Mutations in a minibinder against a staphylococcal SAP domain-containing protein

The starting design was a 67-residue minibinder against a SAP domain-containing protein from Staphylococcus. All structures and binding changes here came from computational predictions of each variant's interface, and none was measured.

Target sequence: MNLNTDDLITLHTNINRQVGKEIFPSGLRAYGEKSILKSIQKLIEDDKLVIKKDVENSLNYFTVSQLRELLKNNNLPISGTKPKLIQRVKENFGSIQNIELPSYYDATDEGIFLIRDTKYLMHFITSWDHISYKQAFYIAEHYIDNTCEDKILAIYDYKLSKKDNNNDLMAIYRALWVLLQS

Starting design: MELEFLLRVETDDFVLRLFRDPEGNYYAEVIYYSDPLLRPLFAEVPAEPAQQLLAKYGRGEHRVRRR

In silico complex, binder last:
Amino acid sequence: MNLNTDDLITLHTNINRQVGKEIFPSGLRAYGEKSILKSIQKLIEDDKLVIKKDVENSLNYFTVSQLRELLKNNNLPISGTKPKLIQRVKENFGSIQNIELPSYYDATDEGIFLIRDTKYLMHFITSWDHISYKQAFYIAEHYIDNTCEDKILAIYDYKLSKKDNNNDLMAIYRALWVLLQS
Amino acid sequence: MELEFLLRVETDDFVLRLFRDPEGNYYAEVIYYSDPLLRPLFAEVPAEPAQQLLAKYGRGEHRVRRR
């Protein structure tokens, strides 16, 4: 299944996020709930995301109020900070009845590689958006070696070589990126 | 245009100066040493990168070695 740039952004923004609370960066484009969920389904079918539910991680998605209600309903103390409440539920998990753990998205091994290889997109959807993220993706896929360690710098160098836009702005932004990376 | 100088960072390849106007807009001047004319390139830049640069280096003059 072919993943487009919006599917890739959806991957980046929804890893380690609770099922039912999916997001897409506001203001980037109109991308409603149906589109977000379609991208997530494509990512699951393409073996980049998986839905998980487990004691080790799912408890993190409860609010303090939800944790306290769970403990109270099972005659356990409700005092303490969120980490303490989570630990108490974990220690007593075998005796807690009717617990509905939240589900969350996790990356597969292939998803981790894809996140690493496409993290440059996240640079171009922020205040550095003078090159569109779709243009950045096209440049990276067609003109930049996939073993390149700094694809952001390579995209700036590519744009500067073409002299088809405001090269002064691109050269300044390249310098900013060089100074800020580390 | 009335610009307040904020910082200057020099590397082996270029020097960047950062400025701010009275309205709080940020501007950068960059000179690449590879340019045989040493043309100063100048443009308004977004506030977020400018503020990150100030947070990283502080006001004043700095020299950085590149790996």

The binder laid its sheet against a target helix running from D168 to L180. Binder L41, V30 and Y32 covered the early turns, while V9, F14 and L16 gathered around target L179. Binder loop residues V45 and P46 met target L176 and Y173, respectively. The binder's helix reached target S127 and W128 through E48 and P49, and target L179 and L180 through Q52, L53, K56 and Y57.

E44H, in the binder's fourth strand, was predicted to be tolerated. The glutamate had only grazed target L169, and histidine added just a glancing contact with Y173. The starting design remained the current lead.

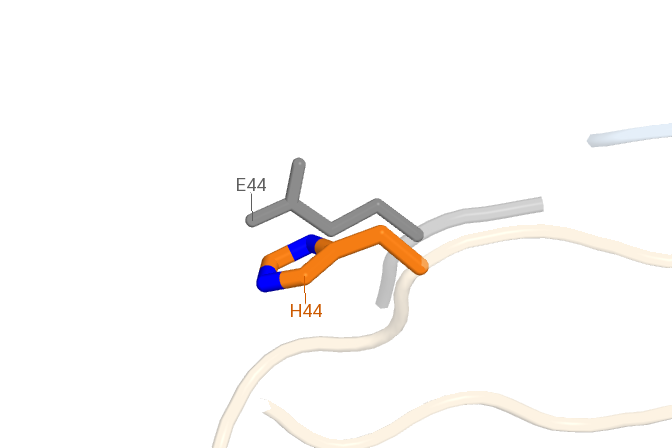
E44H, with no target residue near enough to draw; close-ups show the old side chain in gray, the new in orange and target residues in blue. Dashes in these pictures mark polar contacts in a single prediction; the text follows the consensus of the predictions, so the two can differ.

L53V, in the binder's helix, made little predicted difference and was not kept. The shorter valine lost target L179 but still reached L180, and other binder residues around L179 may have covered the loss.

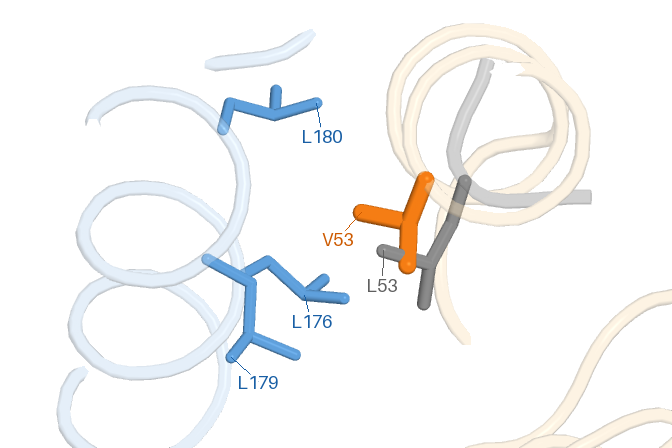
L53V beside target L176, L179 and L180.

The loop mutation V45Q was predicted to be severely damaging. Valine had rested against target L176, whereas the variant could not be placed reliably on the target. A longer, polar side chain probably suited this hydrophobic spot poorly.

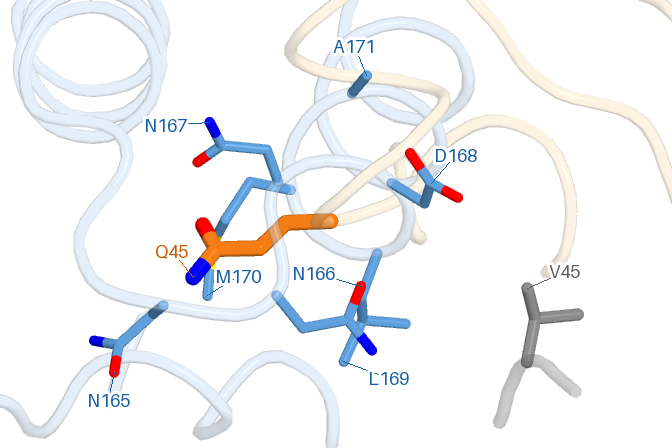
V45Q laid onto the earlier design's pose, with target N165 through A171.

P46I, next along the loop, came out as tolerated in the prediction. Proline had contacted target S127 and Y173; isoleucine lay against W128 and hydrogen-bonded to Y173 through its backbone. The exchange appeared even, and proline stayed.

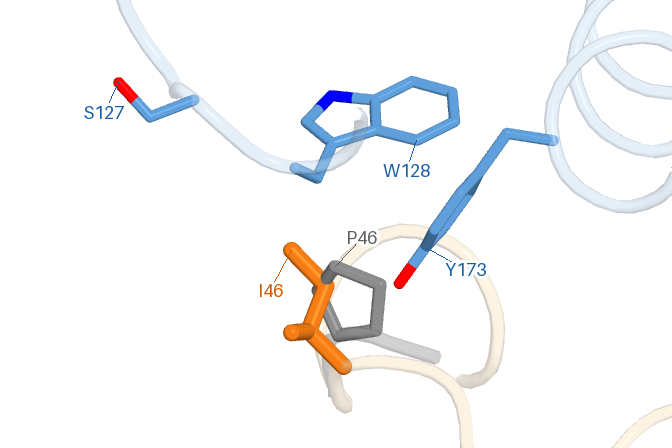
P46I with target S127, W128 and Y173.

For P49N, in the binder's helix, the predicted effect was neutral. Asparagine touched target L180 in place of W128, while binder P46 picked up W128, perhaps compensating. The mutation was not carried forward.

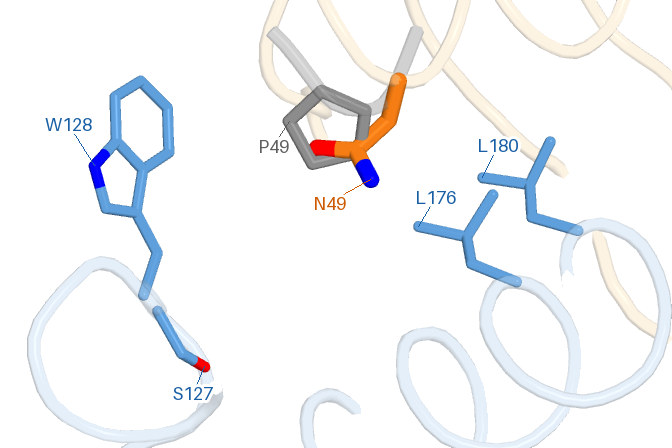
P49N among target S127, W128, L176 and L180.

F14W, in the second strand, was predicted to be advantageous and became the current lead. Tryptophan met the same target residues as phenylalanine, A175, V178 and L179, so its larger ring may have covered that nonpolar patch more fully. Binder R66 and R67 gained hydrogen bonds to target S182 and R174, respectively, while binder Y32 lost its bonds to the target backbone.

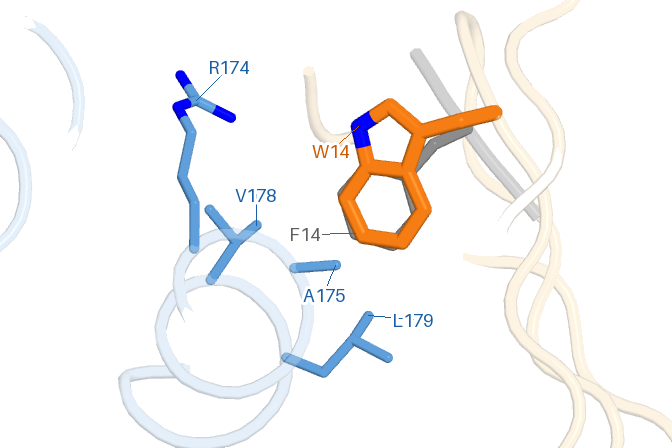
F14W against target R174, A175, V178 and L179.

The prediction for L41A, in the fourth strand, was advantageous, and it joined W14 in the current lead. Alanine kept leucine's contacts with target D168 and I172, suggesting that a methyl group was enough beside the charged aspartate. Binder R66 gained a hydrogen bond to the backbone of target S182, although binder L16 lost some packing.

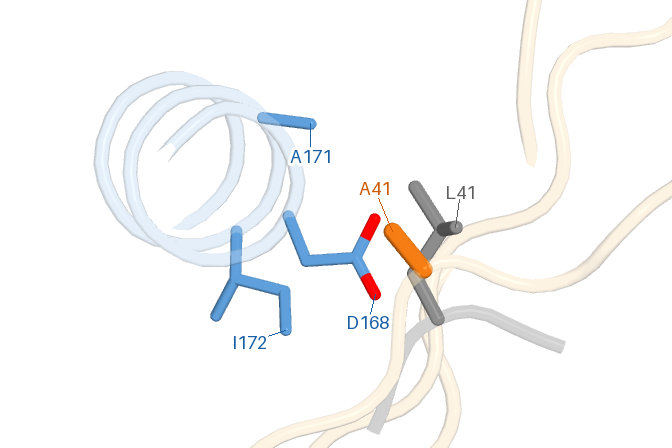
L41A near target D168, A171 and I172.

I31T, in the third strand, was computed to be tolerated and was left behind. Neither side chain made a lasting contact with the target, which may be why the added polarity mattered little.

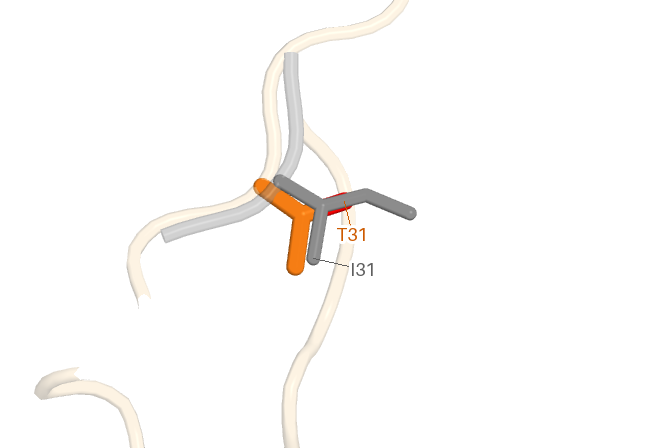
I31T, with no target residue within drawing range.

H62Y, in the fifth strand, left predicted binding about level. Neither ring engaged the target steadily. Elsewhere, binder L16 regained target L176 while binder Y57 let go of target L179, and the current lead stood.

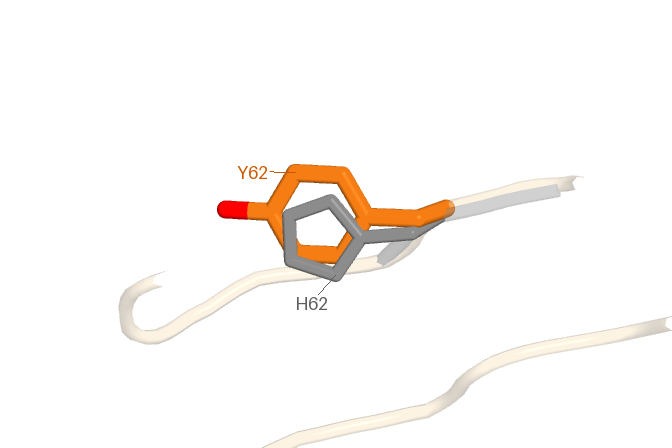
H62Y, with no target residue close enough to show.

The combination of Y32I, L38K, P49L and H62Y was predicted to be advantageous, and all four entered the current lead. In the binder's helix, proline had touched target W128 and L176, whereas leucine lay against W128 and Y173, a plausible match of an aliphatic chain to aromatic rings. Binder position 32 only brushed the target before and after, and positions 38 and 62 made no steady contact. H62Y alone had been neutral, and the gain could not be assigned to any one mutation.

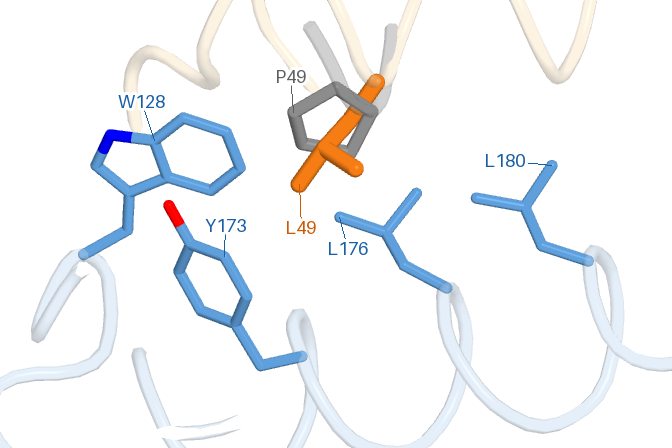
P49L with target W128, Y173, L176 and L180.

Together, W14V, K56Y, R66T and R67W were predicted to be strongly damaging. Valine kept only target L179 of the patch that tryptophan had covered. Binder Y56 lacked lysine's hydrogen bonds to the backbone of target L179 and Q181, and the two tail positions lost their bonds to target V178 and R174. Lost packing and lost polar contacts could both have contributed.

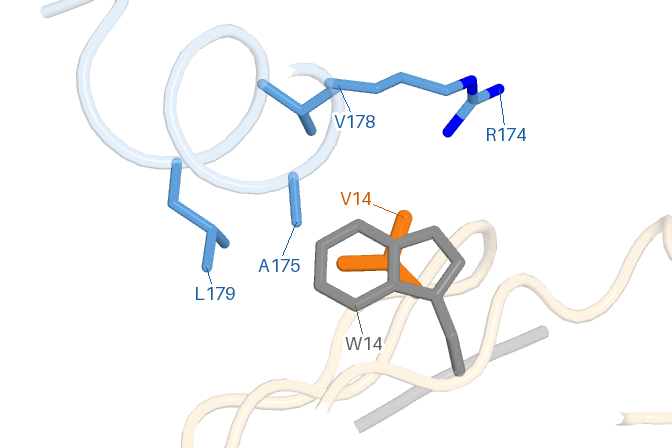
W14V beside target R174, A175, V178 and L179.

A variant carrying F42D, A43S, E48M and L49I was severely damaging by prediction. Binder F42 and A43 had sat at the interface's margin, while E48 and L49 had leaned on target W128. No dependable bound arrangement emerged afterward, so contacts could not identify the cause, though the more polar fourth strand may have unsettled the fold.

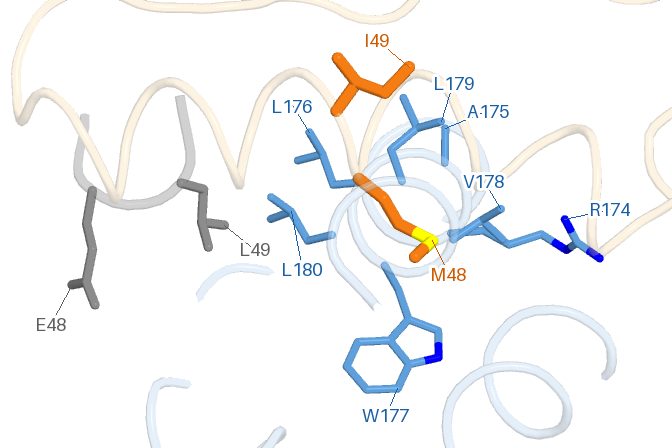
L49I and E48M laid onto the earlier design's pose, with target R174 through L180.

The reversion W14F was predicted to be damaging. Phenylalanine still reached target A175, V178 and L179, but the backbone of binder R67 lost its hydrogen bond to target R174. That bond had arrived with tryptophan, suggesting that the larger ring also helped position the binder's tail.

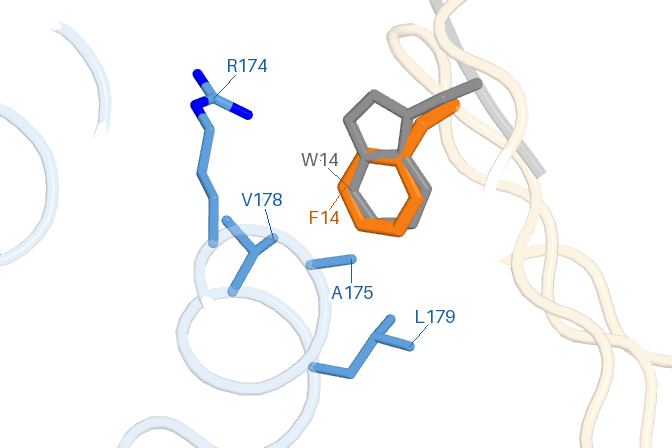
W14F against target R174, A175, V178 and L179.

With V9I, W14F, L18I and L49R combined, the predicted effect was heavily damaging. Binder position 9 kept target L179, position 14 kept its patch, and position 18 still had no steady contact. Arginine at 49 gave up leucine's packing against target W128 and Y173 for glancing contacts. The drop exceeded that of W14F alone, and L49R was a plausible but unisolated contributor.

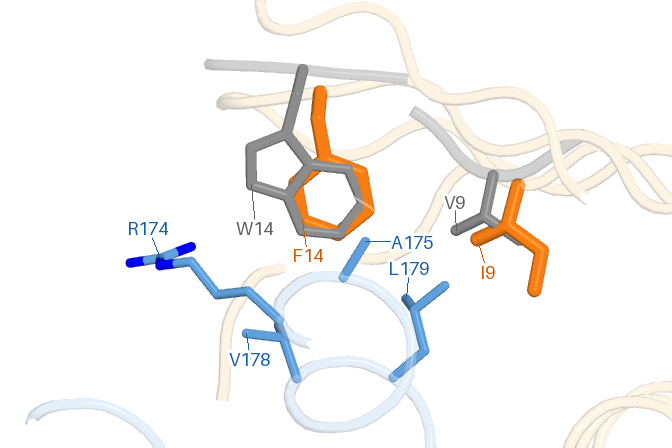
W14F and V9I near target R174, A175, V178 and L179.

W14A was computed to be damaging. Alanine had no steady hold on the patch of target A175, V178 and L179, and binder R67 again lost its bond to target R174. A new salt bridge from binder D13 to R174 apparently did not make up the difference, and tryptophan stayed.

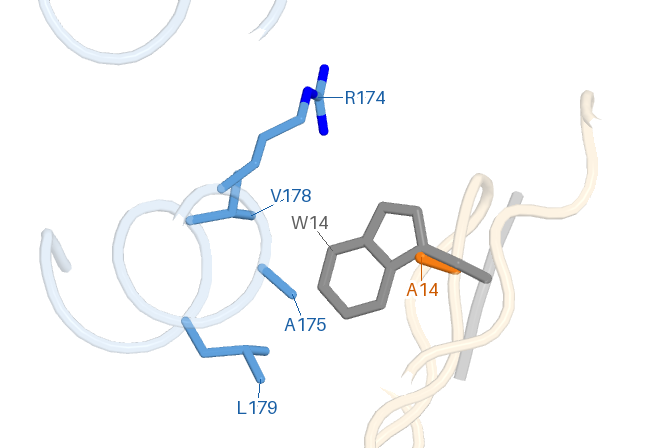
W14A with target R174, A175, V178 and L179.

In the third strand, V30P was predicted to be severely damaging. Proline kept valine's contact with target I172 and added A171, but binder R39 lost a salt bridge to target D168, and binder A41 came off I172. Proline lacks the backbone NH used in strand pairing, so it may have distorted the sheet.

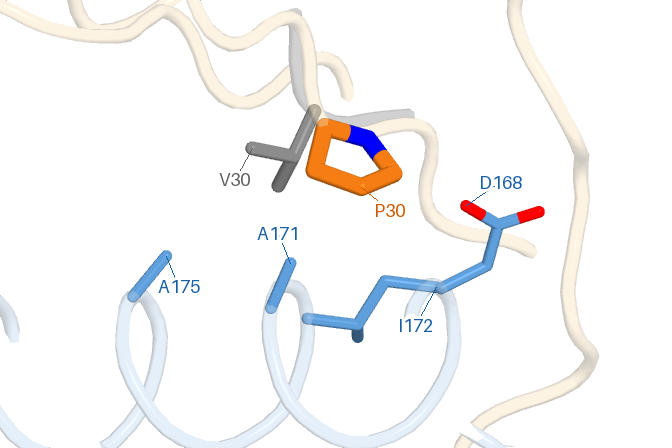
V30P among target D168, A171, I172 and A175.

V30F, A41N, F42I and L49F jointly gave a strongly damaging prediction. Binder F30 added target A171 and A175 to valine's contact, and binder F49 added target H123 and L180 to leucine's. Position 41 kept its partners and position 42 stayed marginal, while binder E48 lost target W128. The contacts did not readily explain so large a drop, although crowding by the new rings was possible.

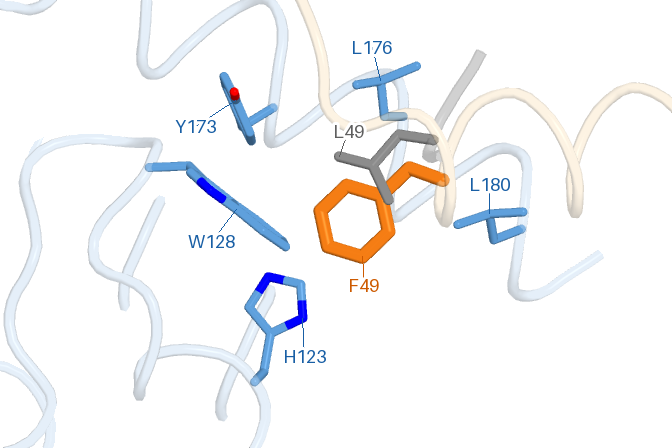
L49F with target H123, W128, Y173, L176 and L180.

A43L, in the fourth strand, was predicted to be tolerated. Alanine had skimmed target L169 and I172, and leucine settled against both and D168, while binder P46 lost target Y173. The added packing brought no clear benefit, and the current lead was unchanged.

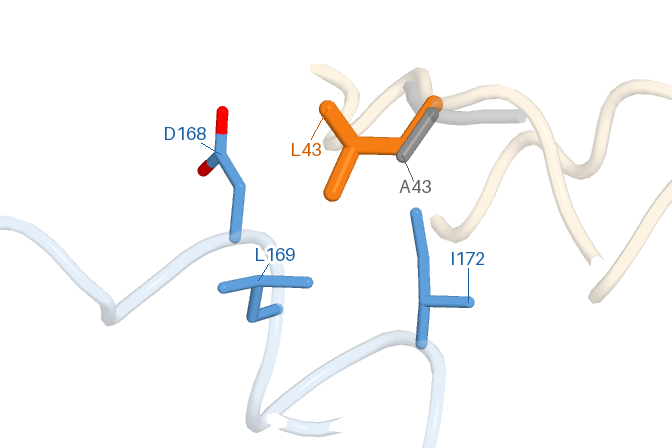
A43L beside target D168, L169 and I172.

The best design overall carried F14W, Y32I, L38K, L41A, P49L and H62Y. It was predicted to bind far better than the starting design, with a confidently modelled interface.

Final design: MELEFLLRVETDDWVLRLFRDPEGNYYAEVIIYSDPLKRPAFAEVPAELAQQLLAKYGRGEYRVRRR

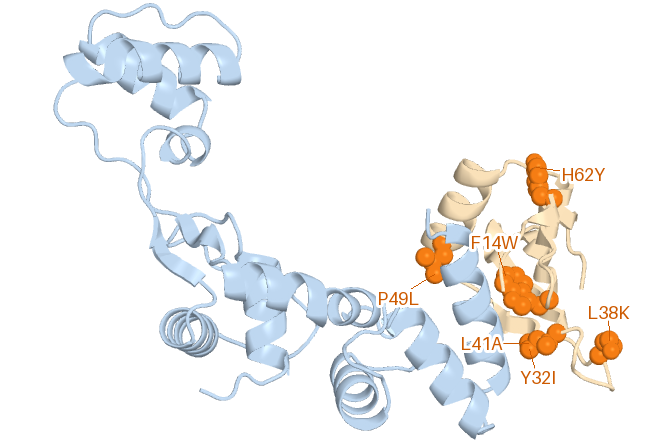
The whole final complex, with the target in pale blue, the binder in pale orange and side chains that differ from the start as orange spheres.

Against this target, the predictions favored a hydrophobic binder face along the target helix. They preferred tryptophan to phenylalanine or alanine at binder position 14, over target A175, V178 and L179, and alanine to leucine at 41, beside target D168 and I172. Aliphatic binder residues V9, L16, V30, V45 and L53 covered target I172, L176, L179 and L180. Leucine at binder position 49 met target W128 and Y173, though its benefit was never isolated. Around this core, basic binder residues supplied polar contacts: R39 paired with target D168, and K56 and R66 bonded to the target backbone.

The predictions argued most directly against glutamine at binder position 45, proline at 30 and shrinking W14. They also disfavored, in combination only, a more polar fourth strand, replacement of K56 and the tail arginines at 66 and 67, and aromatic rings at 30 and 49. Reaching more target residues was not in itself enough to improve predicted binding.